# Fitting a nanobody to the strands of an OB fold

One glutamate on this target is held by three consecutive residues of the starting nanobody, each offering it a backbone hydrogen bond. It belongs to an OB-fold nucleic acid binding domain-containing protein from an Acidobacteriota bacterium, at a site that mixes charged side chains with valines and leucines. Every structure and every change in binding described here is computed, and none has been checked by experiment.

Target sequence: MTVATGPGLGGVLLLGLLAGAAPAAGHHAFSAEFDADRPLRLVGTVSRTEWINPHSWIHVDVEGEDGEVVTWAIECGAPNALMRRGLNKNSVPVGTELVIDGFGAKNGSNTANARDITFPDGSQFFVGSSGIGAPYERR

Starting nanobody (VHH): QVQLQESGGGLVQAGGSLRLSCKASGITSYFPYATWYRQAPGKERELVALILGRRSTYTVDSVKGRFTISRDNVQNTVYLEMNNLKPEDTAVYYCNAALNGVVEDYWGQGTQVTVSS

Modelled complex:
């Protein structure tokens, strides 16, 4: 049977609909990429930020025990959600030292999902995503 | 394993000075995050000062201008310099520190500071 007009190709349209449902996979972004059982804390220096939908990103340079510096990509909530919580792109300039509390990636990469960030003056902000499967709640 | 040992506490008259030390053993580098807490009798443990990364320090308003946190990465020691001490500074002072990549903190046993009038 060719791809043309066989009854089995009615399933091709259904597959097209299933592929159209792929945008809803954003509901699984946390548990697809991050592990709630791998909590972590990072102290790093901001090297770059990205204030884009659906997630803001903060990139931090982290020094390990051996003195090697590794850049971590930190996923945060959407820009408008962070802005409602008091954060915008001007709040996190390059060179800022931060404490990041969150969760590590399942694949072991230098990527984390942030729950909270703490600034050098001790102020702390909830920066978590509203994504499905995230273990954190507002306090 | 990793252990923190506080020292430098004691009895001092109001207006006096003390320098607390928190020496780390069982590590090969520095702690990127270290904090001094204190606990007075019948009160909750409270933040006093923190050092973050290589350069950033913070002290709470009640001790700002009187207390200074610093460290010596060669000696793996964190300090709390306490000046112009007041009776309300009387507490057990605890050192807390953490390594990157884990959530586990290390705590010292505490050192008593008593400020007499």

Numbering runs sequentially along each chain, without an antibody scheme. The glutamate is target Glu97, held by binder Arg54, Arg55 and Ser56 in CDR2, the second of three binding loops. CDR1 meets target Val43, Glu63, Glu65 and Val99, while CDR3 follows the target strand from Pro39 to Val43.

Each candidate makes one or more swaps in the parent sequence, the best binder so far.

## CDR2 beside target Glu97

The first candidate carries p.Ser56Asn in CDR2, and the predicted effect is strongly negative. Binder Ser56 hydrogen-bonds to target Glu97 through both backbone and side chain, and rests against target Pro120. With asparagine, the nanobody cannot be placed reliably. A longer amide probably cannot reproduce the geometry of the small hydroxyl.

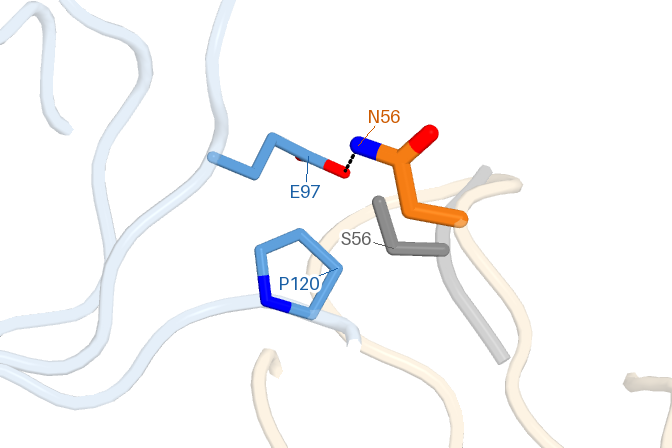
The p.Ser56Asn swap, with the old side chain in gray, the new one in orange, and target Glu97 and Pro120 in blue. In every panel, a dashed line is a polar contact in that particular model; the description keeps to bonds found in a majority of the models.

## CDR3 along the target strand

In CDR3, p.Val103Pro is expected to enhance affinity. Valine touches target Pro39 and Leu40, whereas proline keeps only the former, and binder Leu52 loses contact with target Val43 and Pro120. These contacts do not explain the gain, though proline may stiffen the loop in a useful shape. The swap joins the parent sequence.

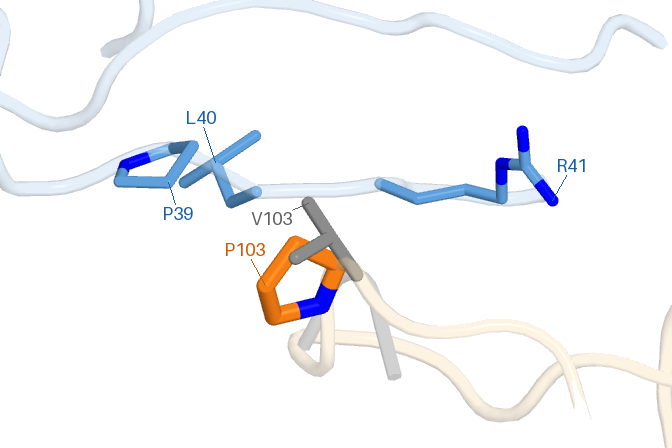
The p.Val103Pro swap beside target Pro39, Leu40 and Arg41.

Next door, p.Val102Ser leaves predicted binding about the same. Valine only grazes target Arg41, and serine only grazes target Leu40 and Arg41, suggesting that this side chain does little at the interface. Binder Leu52 regains target Val43, but the swap is not kept.

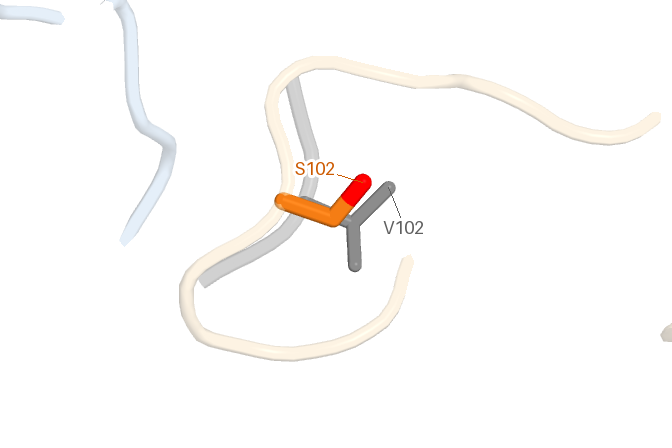
The p.Val102Ser swap, with no target residue near enough to draw.

## Aromatic positions across the three loops

Pairing p.Tyr30Arg in CDR1 with p.Tyr58Phe in CDR2 gives a predicted loss. Binder Tyr30 has no stable contact in the current parent sequence, while arginine forms a salt bridge with target Glu63. Either ring at position 58 lies against target Asp121.

Elsewhere, binder Thr28 gains a hydrogen bond to the backbone of target Glu65 and binder Leu52 meets target Val43, but binder Arg55 stops leaning on target Glu97. An added salt bridge evidently does not guarantee a better design.

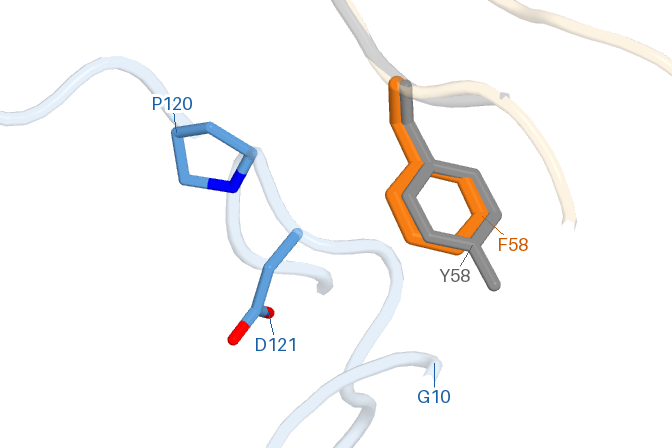
The p.Tyr58Phe swap near target Pro120 and Asp121, with the old binder laid onto the new pose.

Together, the CDR3 swaps p.Asn100Tyr and p.Val102Tyr are expected to reduce affinity sharply. Binder Asn100 hydrogen-bonds to the backbone of target Val43 and Glu63 while nestling against target Val43 and Val62; binder Val102 merely brushes target Arg41. The candidate has no dependable bound arrangement. Replacing the closely fitted amide with a bulky ring is the likelier cause, although neither swap is tested alone.

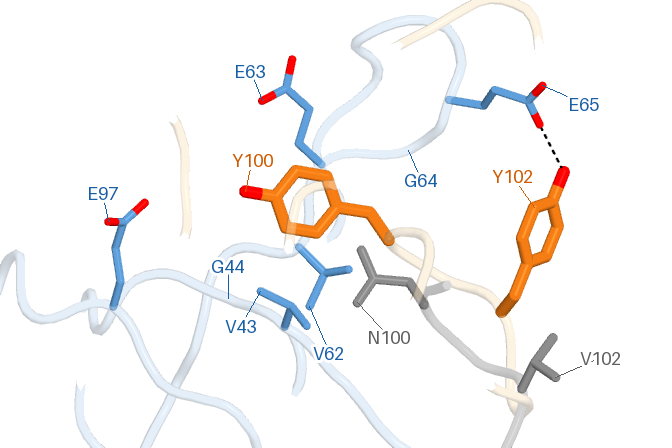
The p.Asn100Tyr and p.Val102Tyr swaps with target Val43, Val62, Glu63 and their neighbors.

Combining p.Tyr33Leu in CDR1 with p.Gly101Tyr in CDR3 brings a predicted gain. Leucine preserves the contact with target Val99. Binder Tyr101 keeps glycine's backbone-to-backbone hydrogen bond with target Arg41 and adds a ring against target Leu42 and Trp72, while binder Leu52 recovers target Val43. Covering more hydrophobic surface plausibly helps, but the result belongs to the pair, and both are carried forward.

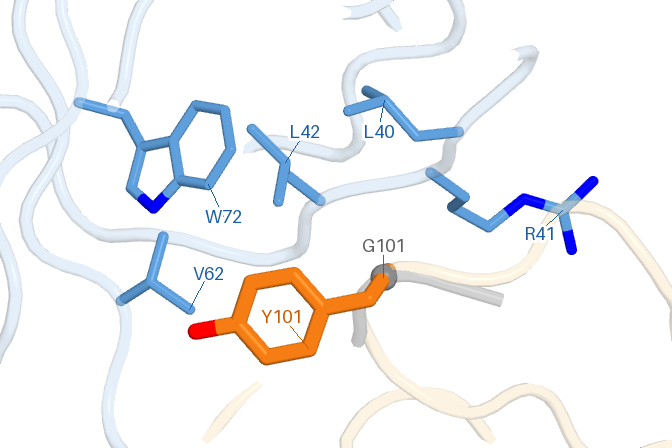
The p.Gly101Tyr swap among target Arg41, Leu42, Val62 and Trp72.

For p.Tyr58Trp in CDR2 with p.Asn100Asp in CDR3, the predicted effect is strongly negative. In the parent sequence, Tyr58 touches target Pro120 and Asp121, and Asn100 bonds to the backbone of target Val43. No convincing complex emerges after the swaps. Aspartate lacks the amide hydrogens that can bond to a backbone carbonyl, which may be the problem, though tryptophan's bulk could also contribute.

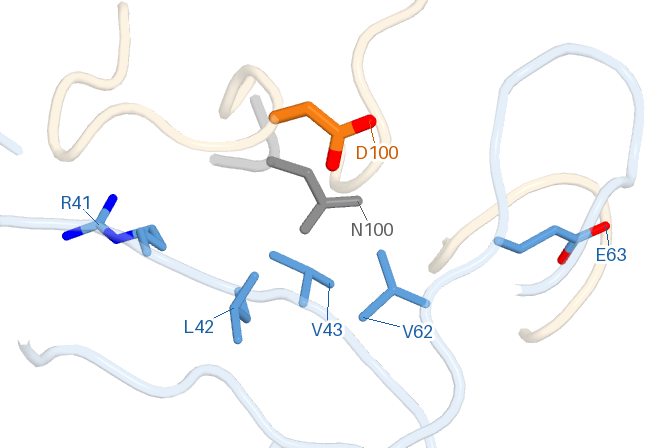
The p.Asn100Asp swap near target Val43, Val62 and Glu63.

## Around target Val43 and Glu63

A large predicted loss follows p.Pro32Tyr in CDR1 with p.Arg54Glu in CDR2. Binder Pro32 sits against target Val43, and binder Arg54 forms a salt bridge with target Glu63 alongside its backbone bond to target Glu97. The new placement is too uncertain to assign contacts. Charge reversal probably turns attraction into repulsion, and tyrosine may fit poorly in proline's place.

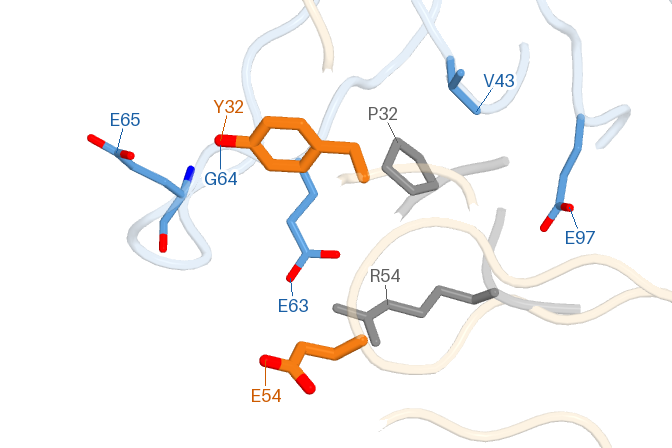
The p.Pro32Tyr and p.Arg54Glu swaps with target Val43, Glu63 and Glu97.

Within CDR2, p.Gly53Ile plus p.Arg54His is expected to hurt considerably. Glycine's faint contacts with target Val43 and Glu97 disappear, as do arginine's salt bridge and backbone bond, and both new residues only skim target Glu63. Binder Leu52 also loses target Val43, Leu98 and Val99. That spread suggests a displaced loop, perhaps because branched isoleucine cannot adopt glycine's conformation.

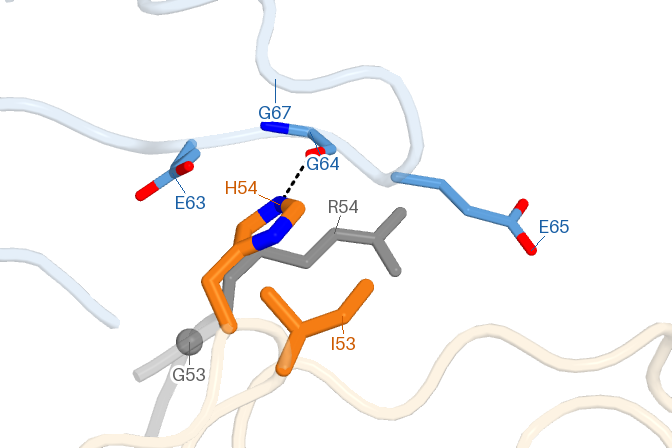
The p.Gly53Ile and p.Arg54His swaps near target Glu63 and Glu65, with the old binder laid onto the new pose.

## Target Val99 and the loops at Glu65 and Asp121

The predicted effect of p.Leu33Phe in CDR1 with p.Leu99Arg in CDR3 is positive. Phenylalanine keeps the contact with target Val99. Binder Leu99 hardly reaches target Arg41, whereas arginine forms a salt bridge with target Glu65.

Binder Asn100 also settles against target Val43, although binder Leu52 loses that residue and binder Thr28 loses a hydrogen bond to target Glu65. The new charge pair is a reasonable explanation, but the ring may contribute too. Both swaps enter the parent sequence.

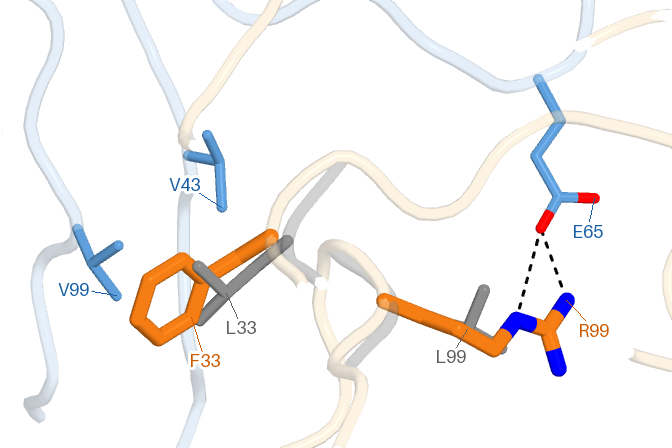
The p.Leu33Phe and p.Leu99Arg swaps with target Val43, Glu65 and Val99.

With p.Phe31Leu in CDR1 and p.Tyr58Phe in CDR2, predicted affinity is essentially unchanged. Neither side chain at binder position 31 makes a lasting target contact, and either ring at 58 meets target Asp121. The parent sequence stays as it is.

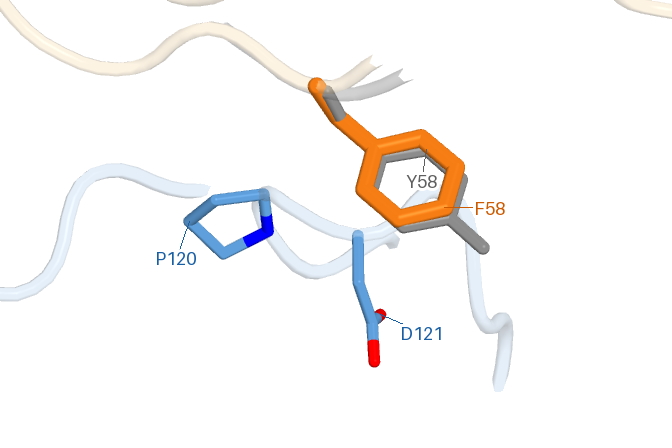
The p.Tyr58Phe swap beside target Pro120 and Asp121.

On its own, p.Tyr58Phe is predicted to be neutral and is not adopted. The contact with target Asp121 survives, so the hydroxyl appears dispensable. This points to p.Tyr30Arg as the likelier source of the earlier paired loss, although the parent sequence has changed since then.

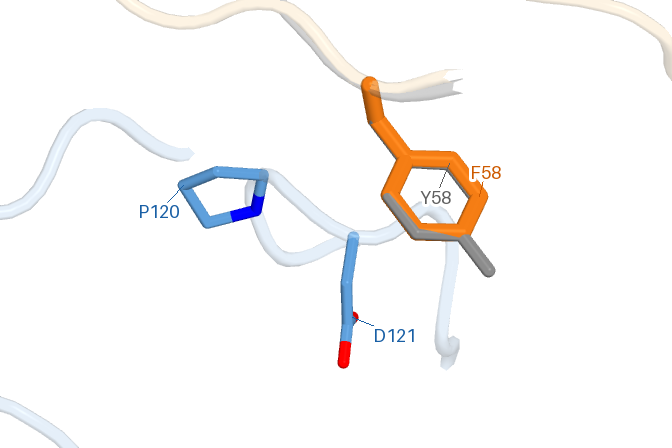
The lone p.Tyr58Phe swap with target Pro120 and Asp121.

In CDR1, p.Thr28Lys is expected neither to help nor to hurt. Threonine and lysine both make only glancing contact with target Glu65. A positive charge near an acid need not form a salt bridge, and threonine stays.

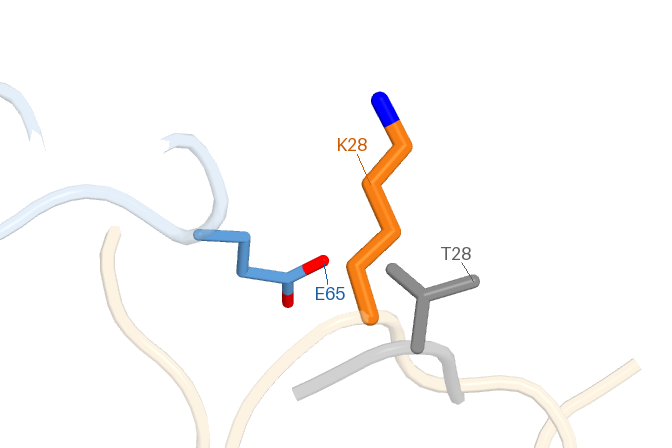
The p.Thr28Lys swap near target Glu65.

## Where CDR1 and CDR2 meet

The candidate with p.Pro32Phe in CDR1 and p.Arg54Trp in CDR2 shows a large predicted loss. Phenylalanine keeps proline's contact with target Val43 and adds target Glu63. Tryptophan retains the backbone bond to target Glu97, but trades the salt bridge with target Glu63 for a hydrogen bond and close packing.

In CDR3, binder Asn100 gains target Leu42, while binder Ala98 loses target Arg41 and binder Arg99 loses its bridge to target Glu65. Accommodating the two rings seems to cost valuable charge pairing.

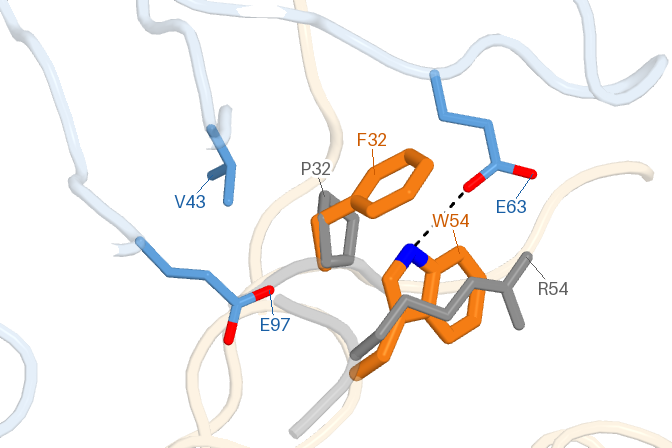
The p.Pro32Phe and p.Arg54Trp swaps with target Val43, Glu63 and Glu97.

Little change is predicted for p.Ala34Val in CDR1. Neither alanine nor valine engages the target consistently, and the loss of binder Ser29's contact with target Glu65 has no evident cost. Alanine is retained.

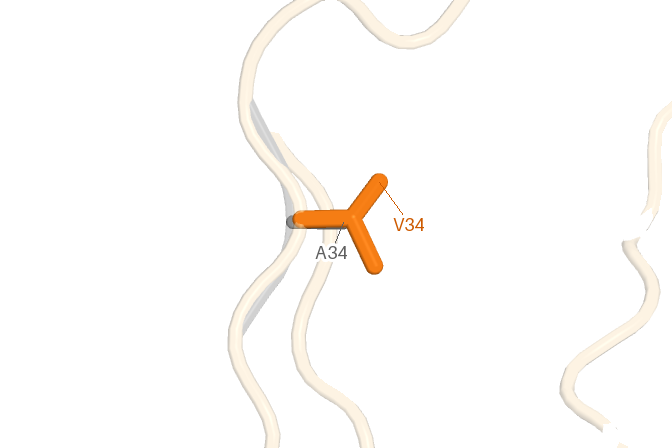
The p.Ala34Val swap, with no target residue within drawing distance.

## From target Trp72 to the acidic edge

In CDR3, p.Arg99Glu with p.Tyr101Trp is expected to reduce affinity greatly. Tryptophan preserves tyrosine's backbone bond to target Arg41 and its contacts with target Leu42, Val62 and Trp72. Glutamate, however, gives up the bridge to target Glu65 and scarcely reaches target Arg41, while binder Asn100 loses its bond to the backbone of target Glu63. Charge reversal beside an acidic patch is the more plausible cause, though it is not isolated.

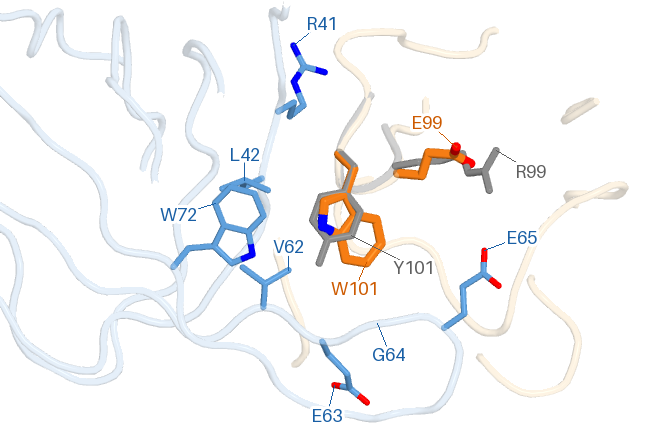
The p.Arg99Glu and p.Tyr101Trp swaps with target Arg41, Leu42, Glu65 and Trp72.

Also in CDR3, p.Ala98Ile with p.Tyr101Leu has a roughly neutral predicted effect. Isoleucine keeps alanine's contact with target Arg41 and adds target Val43, against which binder Asn100 no longer rests. Leucine holds the backbone bond and still covers target Leu42 and Trp72, but not Val62. An aromatic ring may be unnecessary here, unless the swaps offset each other. Neither is kept.

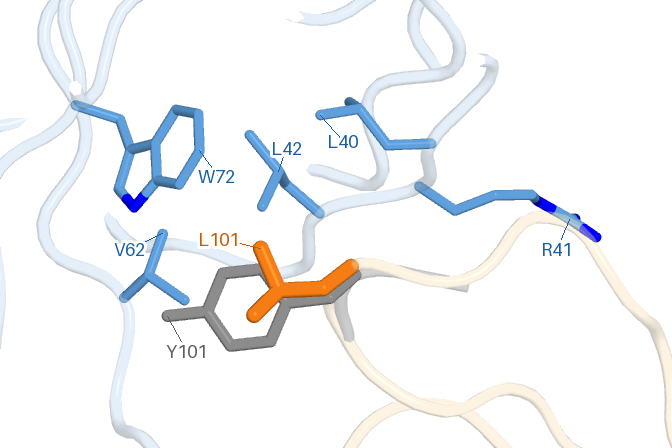
The p.Tyr101Leu swap among target Arg41, Leu42, Val62 and Trp72.

Predicted binding holds about level with p.Ser29Lys in CDR1 and p.Val102Gln in CDR3. Lysine keeps serine's contact with target Glu65 and adds a salt bridge to target Glu63, while glutamine, like valine, just brushes target Arg41. The bridge may add little because binder Arg54 already pairs with that glutamate. The parent sequence is unchanged.

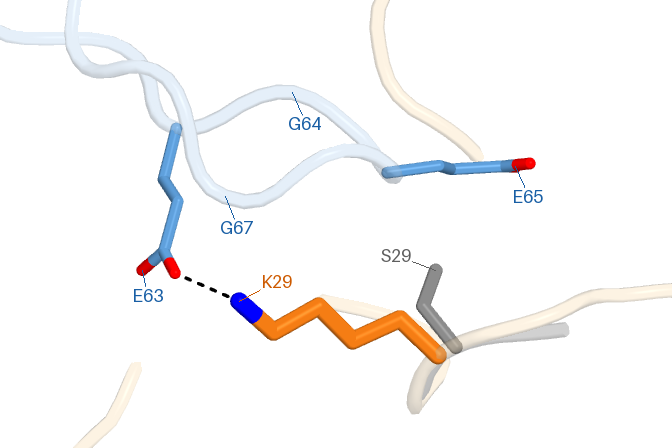
The p.Ser29Lys swap near target Glu63 and Glu65.

## The whole interface

The best design carries p.Tyr33Phe, p.Leu99Arg, p.Gly101Tyr and p.Val103Pro. Together they give a large predicted gain over the starting nanobody, with a confidently modelled interface.

Final sequence: QVQLQESGGGLVQAGGSLRLSCKASGITSYFPFATWYRQAPGKERELVALILGRRSTYTVDSVKGRFTISRDNVQNTVYLEMNNLKPEDTAVYYCNAARNYVPEDYWGQGTQVTVSS

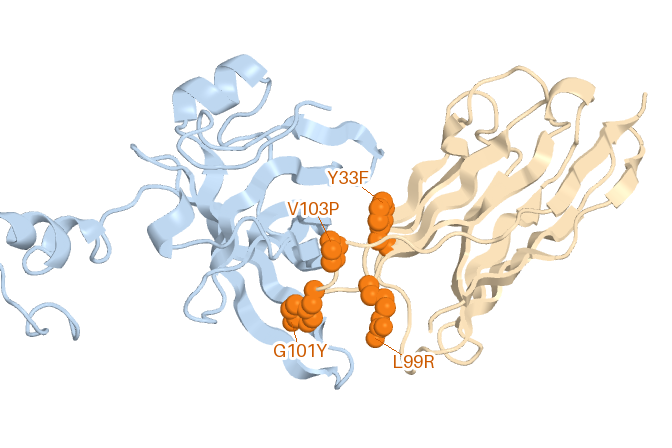
The final complex, with the target in pale blue, the binder in pale orange, and side chains that differ from the start as orange spheres.

The predictions favor a CDR3 that follows the target strand, with proline at 103 against target Pro39 and a sizeable hydrophobic side chain at 101 over target Leu42 and Trp72. Tyrosine serves there, and leucine appears tolerated. Binder position 33 covers target Val99 with every side chain tried, and the best design uses phenylalanine.

They also favor keeping the small polar residues that make precise hydrogen bonds: binder Ser56 to target Glu97, and binder Asn100 to the backbone of target Val43 and Glu63. Around these, binder Arg54 and Arg99 pair with target Glu63 and Glu65, and binder Asp105, never varied, pairs with target Arg41.

The changes to avoid, by these predictions, are asparagine at binder position 56, replacing Asn100 or Arg54, facing the target's glutamates with acids, and putting bulky residues in place of binder Pro32 or Gly53. All but the first of these warnings rest on paired swaps. Extra positive charge at binder positions 28 to 30 brings no predicted benefit, so charge seems useful only where it is well placed.